A phenylalanine, set among small and branched hydrophobic residues on a helix, marks this site on a DUF3572 family protein from Salinarimonadaceae. The binder is a nanobody. All structures and binding effects here come from computation, not measurement.

Target: MKLPSPDQARETAIAVFARIVADEERLGRFFDLTGLRPDGIREASTTPQFFEAVLDHVVNYEPLLVEIAAELDMDPHAIVAAHACLAPRPPE

Starting nanobody: QVQLQESGGGLVQAGGSLRLSCTVSGRTSSYYVLGWFRQAAGKGREFVAAMIWISDITYHTDSVKGRFTISKDSAKNTMYLQMNSLKPEDTAVYYCAHVTPLSPSGKGSRADNWGQGTQVTVSS

The two are predicted to dock like this:
Amino acid sequence: MKLPSPDQARETAIAVFARIVADEERLGRFFDLTGLRPDGIREASTTPQFFEAVLDHVVNYEPLLVEIAAELDMDPHAIVAAHACLAPRPPE
Amino acid sequence: QVQLQESGGGLVQAGGSLRLSCTVSGRTSSYYVLGWFRQAAGKGREFVAAMIWISDITYHTDSVKGRFTISKDSAKNTMYLQMNSLKPEDTAVYYCAHVTPLSPSGKGSRADNWGQGTQVTVSS
């Protein structure tokens, strides 16, 4: 599996987030499960942690991952790789 | 039902600027992805820019990057397209629409719930 660049991973996260916000049920679940509030999204979206959180939400719920990957004409593994690119490294 | 209304088009000389507006009425939800498309005479509609409404996240086609800026006024339910350094090739009818991205770059994005369009004409 080829890892994307950080810029490519961010672009993937943006496209994934756009698919979530276009669906009221998906967006409601996103807020409920991530703990982010609607009035804090603008500020949150200025940080790389936001894009990691978007991808984390999706990769941890396979039905959504598969649906969004199909909608974006992407292999689900590409979304998983983008998440891995943005995820914090665990301490050694 | 959500309705979109464009305004702000007109005639401008090359190098000039225009600001287009897209006013959203009907449902009060602010969770849409809204965007701008354009159609030059004899051509298909072309993606220009889009905004994820609840955030500052935007994306643009390469040809307008750096020249066009998308923004919003949430209190007025209005999206703007600030067009600077206009070129004759920017001449088109500009539409706002709900956008469904089909790829990370915005290529192949599907759109629906179109507004009526506003004409932008850039003279050389």

Numbering is sequential along each chain, without an antibody scheme. Substitutions are always in the binder, and each mutant is compared with the baseline, the best design so far.

## Mutant 1

Q: Binder T100 rests against target R19, while L102 grazes target E71, L72 and D73. What does T100I+L102F do?

A: It is predicted to be tolerated, leaving the baseline unchanged. F102 packs on target I14, A15 and A18, but I100 only brushes R19 and binder P101 leaves A18. Gains and losses may cancel.

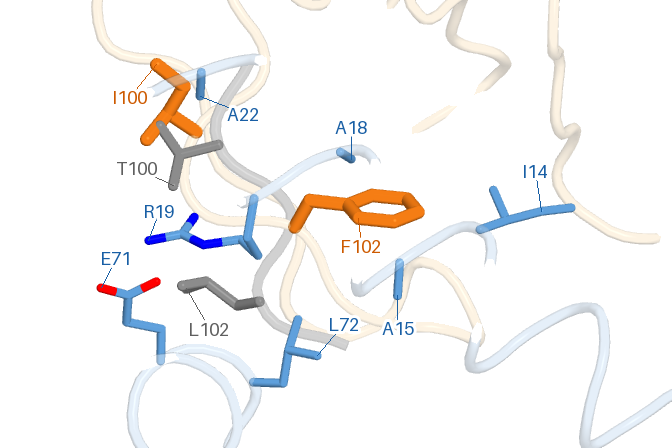
T100I+L102F near target I14, A15, A18 and R19, with old side chains gray, new ones orange and target residues blue. In every panel, a dashed line is a polar contact in that particular model; the text goes by what most predictions agree on, which may be fewer bonds.

## Mutant 2

Q: Binder I52 covers target F17, A18 and V21, and P104 meets target M74. How does I52V+P104W fare?

A: It underperforms badly in silico. No reliable pose emerges, so either a shortened hydrophobic contact or the bulky tryptophan could be responsible.

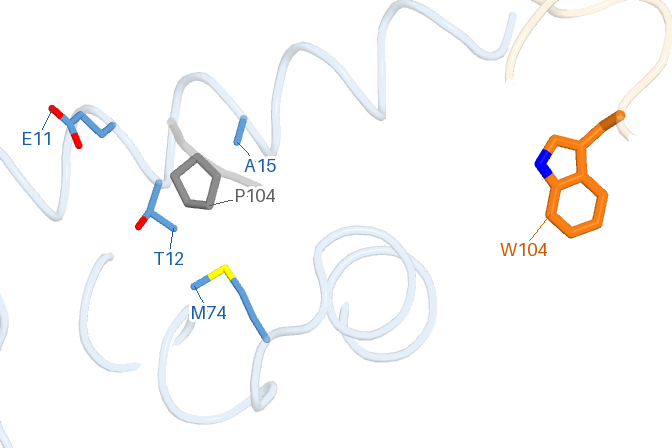
P104W overlaid on the earlier pose, near target E11, T12, A15 and M74.

## Mutant 3

Q: R27K+I52G changes that same isoleucine and an arginine without steady target contact. What follows?

A: The predicted effect is strongly negative, with no dependable pose. Glycine removes the side chain covering target F17, A18 and V21, the likelier cause.

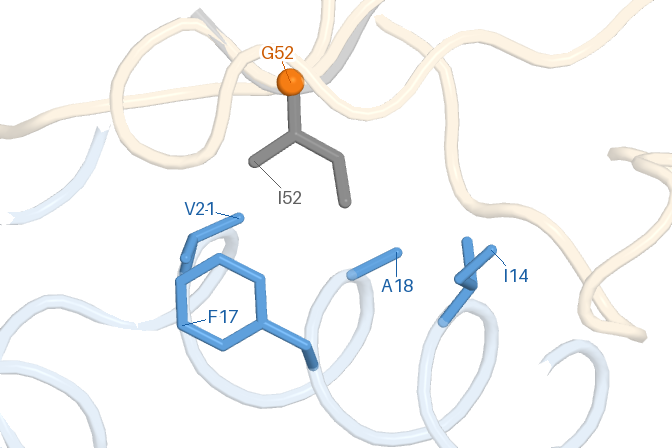
I52G overlaid on the earlier pose, near target F17, A18 and V21.

## Mutant 4

Q: Binder Y31 lies against target L27 and F31, and I54 against target F17, V21 and I41. What about Y31Q+I54P?

A: The pair is predicted to be damaging. Its placement is uncertain, but both substitutions probably weaken hydrophobic packing, and proline may distort CDR2.

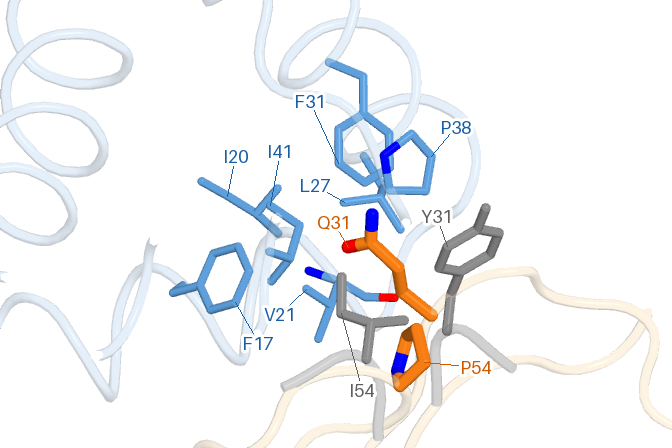
Y31Q+I54P overlaid on the earlier pose, near target F17, V21, L27 and F31.

## Mutant 5

Q: Binder P101 contacts target A18, and S103 skims target A15 and L72. What comes of P101V+S103V?

A: It outperforms in silico and becomes the baseline. V101 packs on target R19, while V103 stays peripheral. Binder T100 gains a backbone hydrogen bond to R19, L102 reaches target A18, and Y59 meets target E11. Removing proline may let CDR3 settle better.

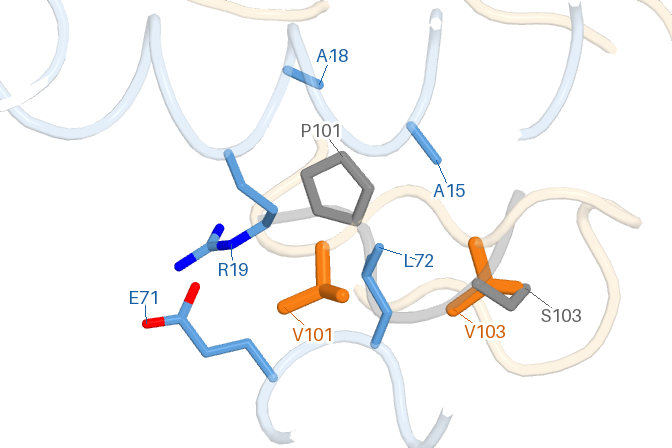
P101V+S103V near target A15, A18, R19 and L72.

## Mutant 6

Q: Binder Y31 now touches target L27, and P104 spans target E11, T12, A15 and M74. How does Y31I+P104A compare?

A: The predicted effect is negative. I31 finds no steady partner and A104 keeps only E11. Binder Y32 gains target V21 and A22, apparently too little compensation.

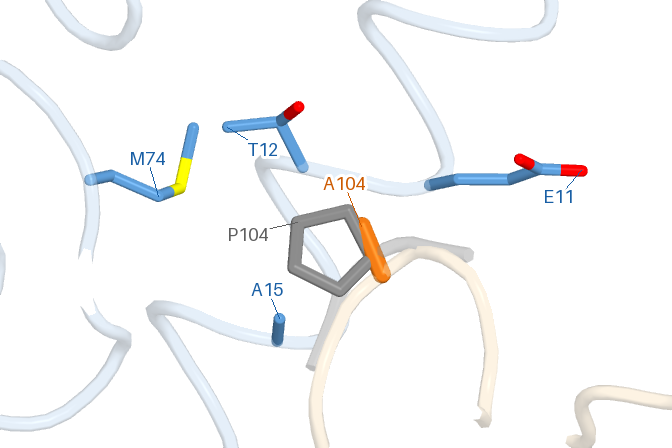
P104A near target E11, T12, A15 and M74.

## Mutant 7

Q: Binder T58 brushes target R10 and I14, and L102 sits on target A18. What does T58S+L102V do?

A: It is predicted to be severely damaging. S58 grazes only I14, and V102 merely skims target A15, A18 and L72. Valine may be too short, though these modest changes hardly explain so large a drop.

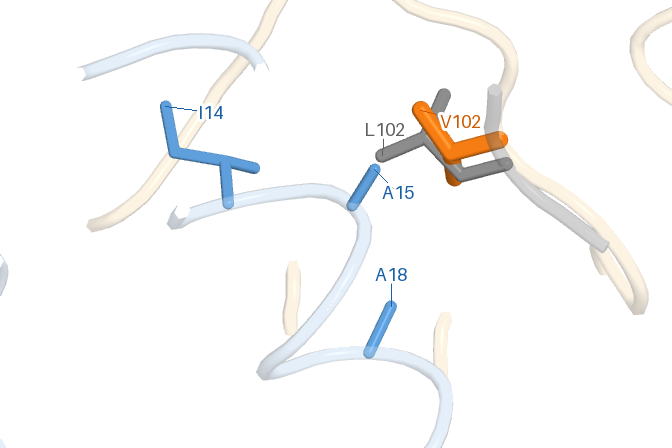
L102V near target I14, A15 and A18.

## Mutant 8

Q: Binder I57 nestles among target I14, F17, S45, F50 and F51, while T100's backbone bonds to target R19. What about I57L+T100E?

A: The predicted effect is neutral, and the baseline stays. L57 keeps every partner but I14, and E100 retains the bond, plausibly because it needs no particular side chain.

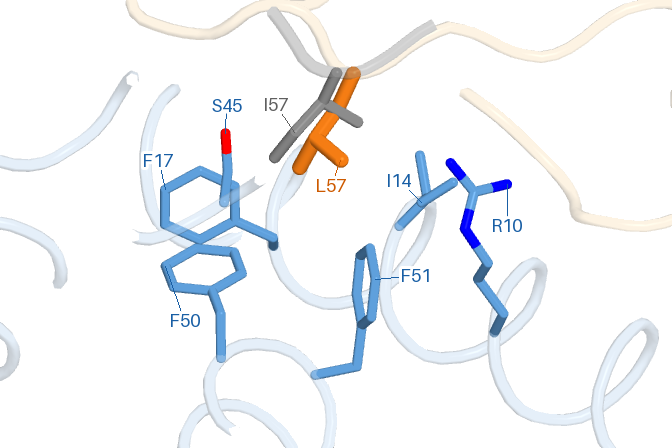
I57L near target I14, F17, S45, F50 and F51.

## Mutant 9

Q: Binder V103 lightly touches target A15 and L72, and S105 has no steady partner. How does V103S+S105N fare?

A: It is predicted to be tolerated, without replacing the baseline. S103 grazes A15 and N105 grazes target E11. This hints that V101 mattered more than V103 in mutant 5.

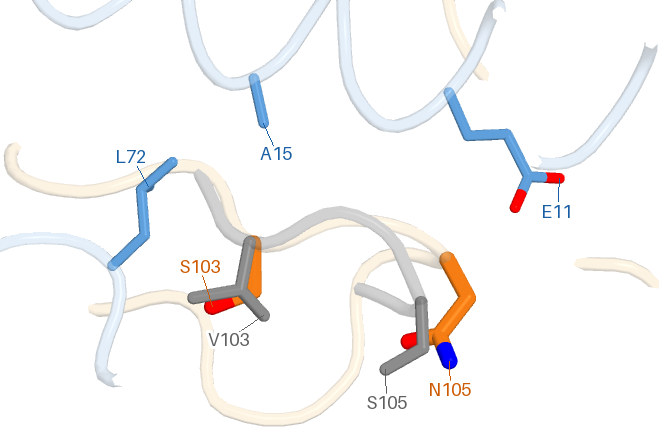
V103S+S105N near target E11, A15 and L72.

## Mutant 10

Q: Y31T+P104S alters the binder's contacts with target L27 and with target E11, T12, A15 and M74, respectively. What results?

A: The mutant underperforms in silico. T31 only skims target V21 and L27, and S104 only E11. Serine probably cannot replace the packing of proline's ring.

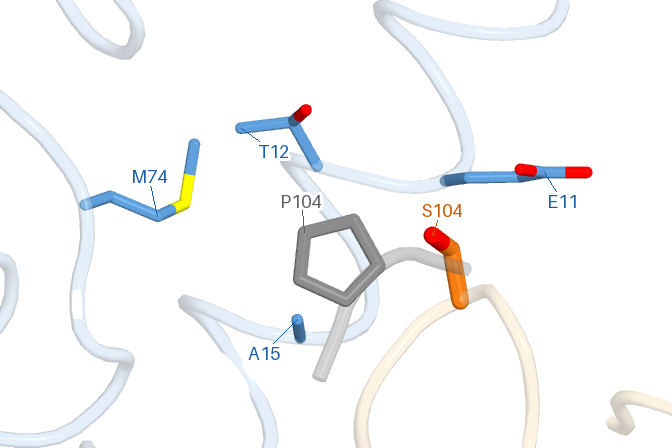
P104S near target E11, T12, A15 and M74.

## Mutant 11

Q: Binder Y31 rests on target L27, and I52 on target F17, A18 and V21. What does Y31W+I52E do?

A: The predicted effect is sharply negative, and no credible pose forms. Burying a charge against hydrophobic residues is likely costly, although tryptophan may contribute.

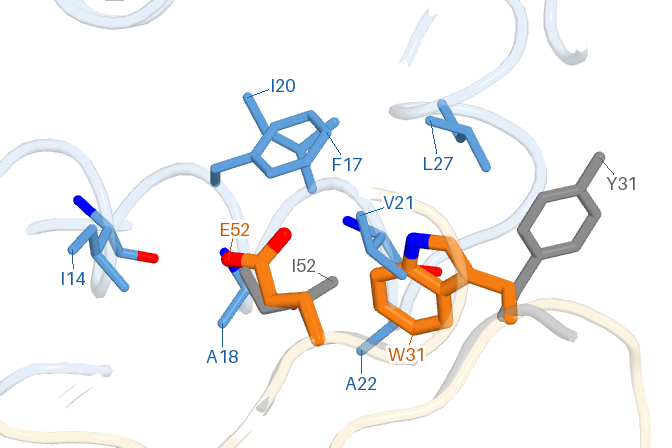
Y31W+I52E overlaid on the earlier pose, near target F17, A18, V21 and L27.

## Mutant 12

Q: Binder Y31 contacts target L27, while S55 grazes target I41, R42 and S45. What comes of Y31T+S55Y?

A: The pair is predicted to be advantageous and becomes the baseline. The pose shifts: Y55 packs on target L27, F31 and I41, and T31 on target E24, while binder V33 and I52 leave target A18. The new ring may take over hydrophobic surface from the old tyrosine.

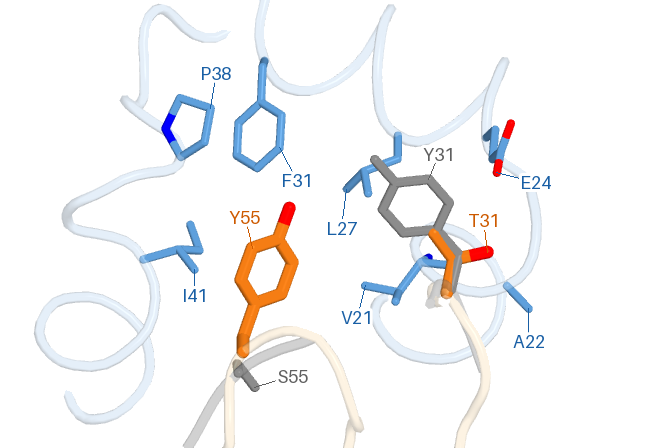
Y31T+S55Y near target E24, L27, F31 and I41, with the old binder overlaid on the new pose.

## Mutant 13

Q: Binder P104 now packs on target E11 and I14, and S105 hydrogen-bonds to E11 through backbone and side chain. What about P104Y+S105N?

A: It underperforms in silico. Y104 keeps both partners, but N105 retains only the backbone bond and adds no packing. Losing proline's rigidity may also hurt.

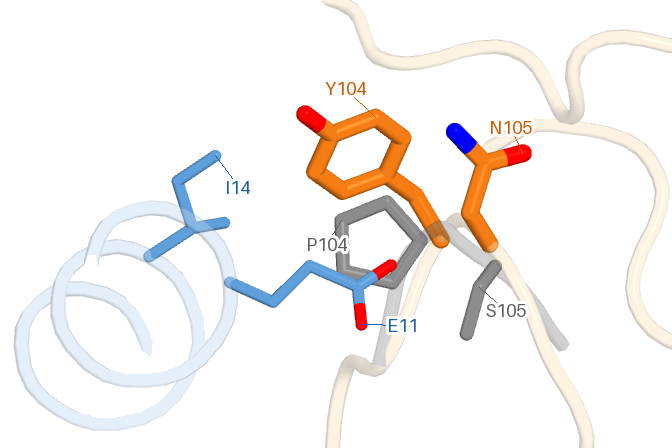
P104Y+S105N near target E11 and I14.

## Mutant 14

Q: Binder V103 brushes target E11, and P104 lies against E11 and I14. How does V103K+P104L compare?

A: It is predicted to be highly damaging. K103 meets target L72 and forms a salt bridge with target D73, while L104 touches E11 and T12. The pose shifts, and binder Y55 trades target L27 and F31 for F17 and V21. The contacts give no clear cause, but proline is again missing.

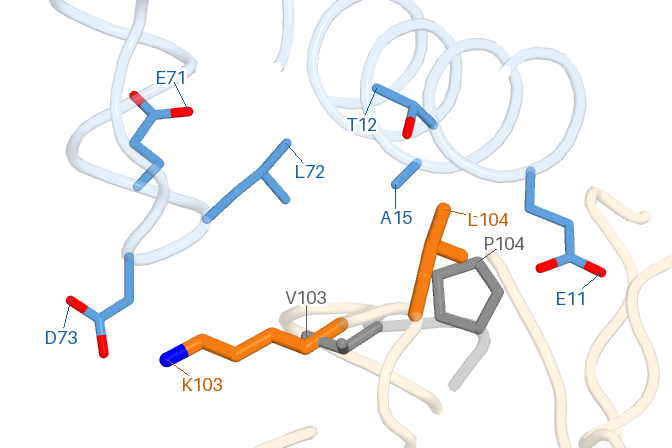
V103K+P104L near target E11, T12, L72 and D73, with the old binder overlaid on the new pose.

## Mutant 15

Q: Binder Y55 covers target L27, F31 and I41, and R110 hydrogen-bonds to target E71's backbone. What follows from Y55W+R110W?

A: The mutant falls far behind in silico, without a trustworthy pose. W55 may be too bulky, or the arginine's bond may be missed.

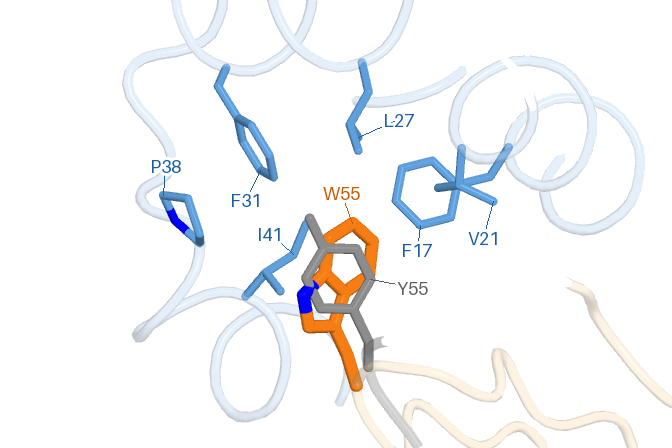
Y55W near target F17, L27, F31 and I41.

## Mutant 16

Q: Binder L102 packs on target I14 and A18, and S105 hydrogen-bonds to target E11. What does L102F+S105F do?

A: The predicted effect is positive, giving a new baseline. F102 covers target E11, I14 and A15, while F105 packs on target Q8 and E11, keeping the backbone bond. As the pose shifts, binder Y55 leaves target L27 and F31 and gains F17. The two rings probably cover more of the helix, though neither is tested alone.

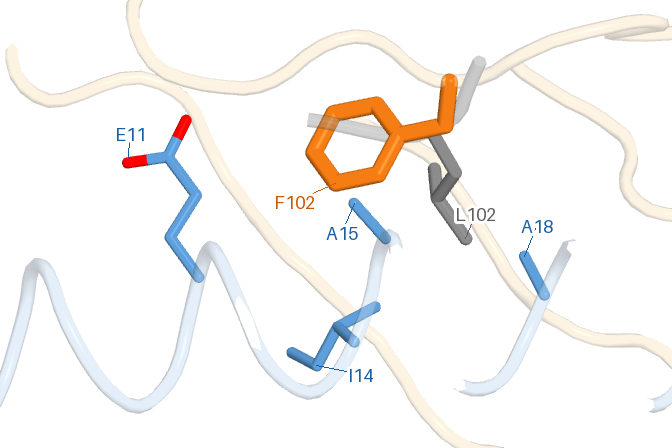
L102F near target E11, I14, A15 and A18.

## Mutant 17

Q: Binder T31 touches target V21, and F105 lies on target Q8 and E11. How does T31Y+F105N fare?

A: It is predicted to be damaging. Y31 adds target L27, but N105 has no steady contact, and binder T58 and Y59 lose hydrogen bonds to target R10 and E11. The missing ring may loosen this end of the interface.

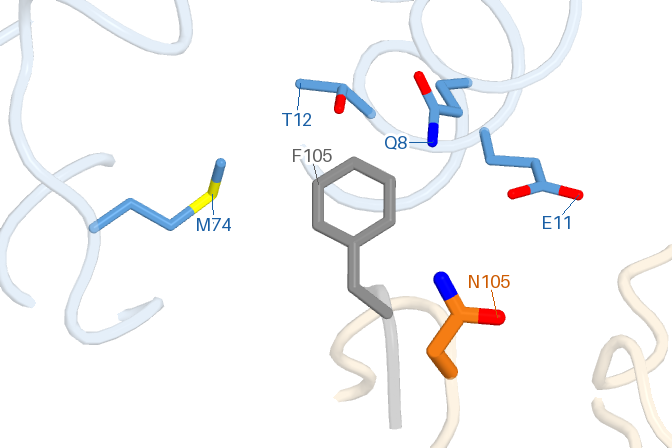
F105N near target Q8, E11, T12 and M74.

## Mutant 18

Q: Binder T31 rests on target V21, and V103 skims target L72. What about T31Y+V103S?

A: It underperforms heavily in silico. Y31 again adds target L27, and S103 still skims L72. Binder T58 and Y59 lose the same bonds, and F102 leaves target E11. The shared T31Y may therefore unsettle this pose, although tyrosine served in earlier baselines.

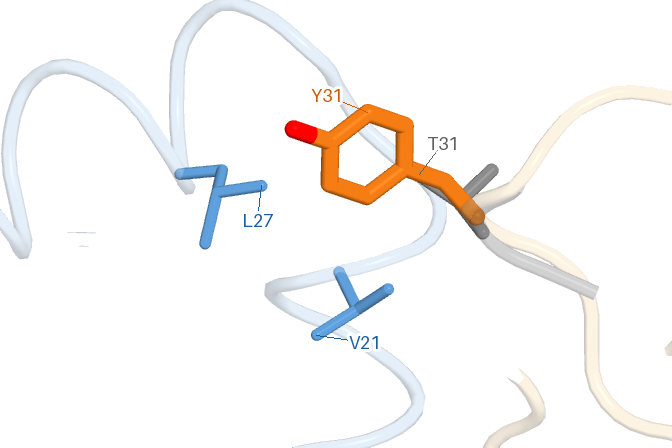
T31Y near target V21 and L27.

## What the target wants

The best design is mutant 16, carrying Y31T+S55Y+P101V+L102F+S103V+S105F. It far outperforms the start in silico, with a moderately confident predicted interface.

Final nanobody: QVQLQESGGGLVQAGGSLRLSCTVSGRTSSTYVLGWFRQAAGKGREFVAAMIWIYDITYHTDSVKGRFTISKDSAKNTMYLQMNSLKPEDTAVYYCAHVTVFVPFGKGSRADNWGQGTQVTVSS

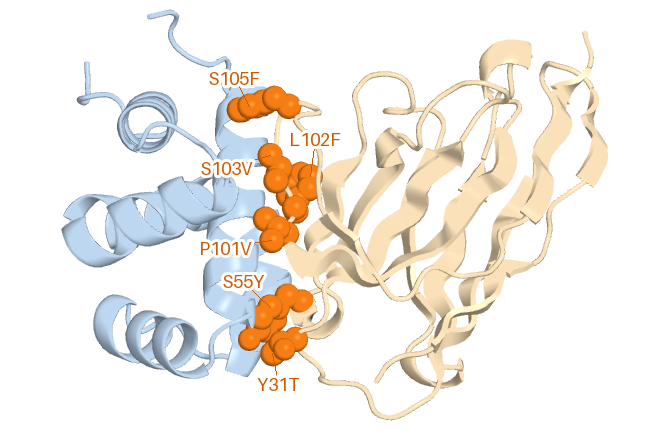
The final complex, with the target pale blue, the binder pale orange and substituted side chains as orange spheres.

The predictions favor hydrophobic CDR2 side chains around target F17, A18, V21, I41, F50 and F51: isoleucine at binder 52 and 54, tyrosine at 55, and isoleucine or leucine at 57. In CDR3 they favor valine at 101 against target R19, with F102, P104 and F105 along the helix around target E11 and A15. Polar support comes from binder D56 pairing with target R42, and from T58, Y59 and R110 bonding to target R10, E11 and E71. Binder position 100 appears permissive.

Because substitutions come in pairs, individual blame remains an inference. Still, the predictions argue against shrinking or charging binder I52, replacing P104, shortening residue 102, or restoring tyrosine at 31 alongside Y55.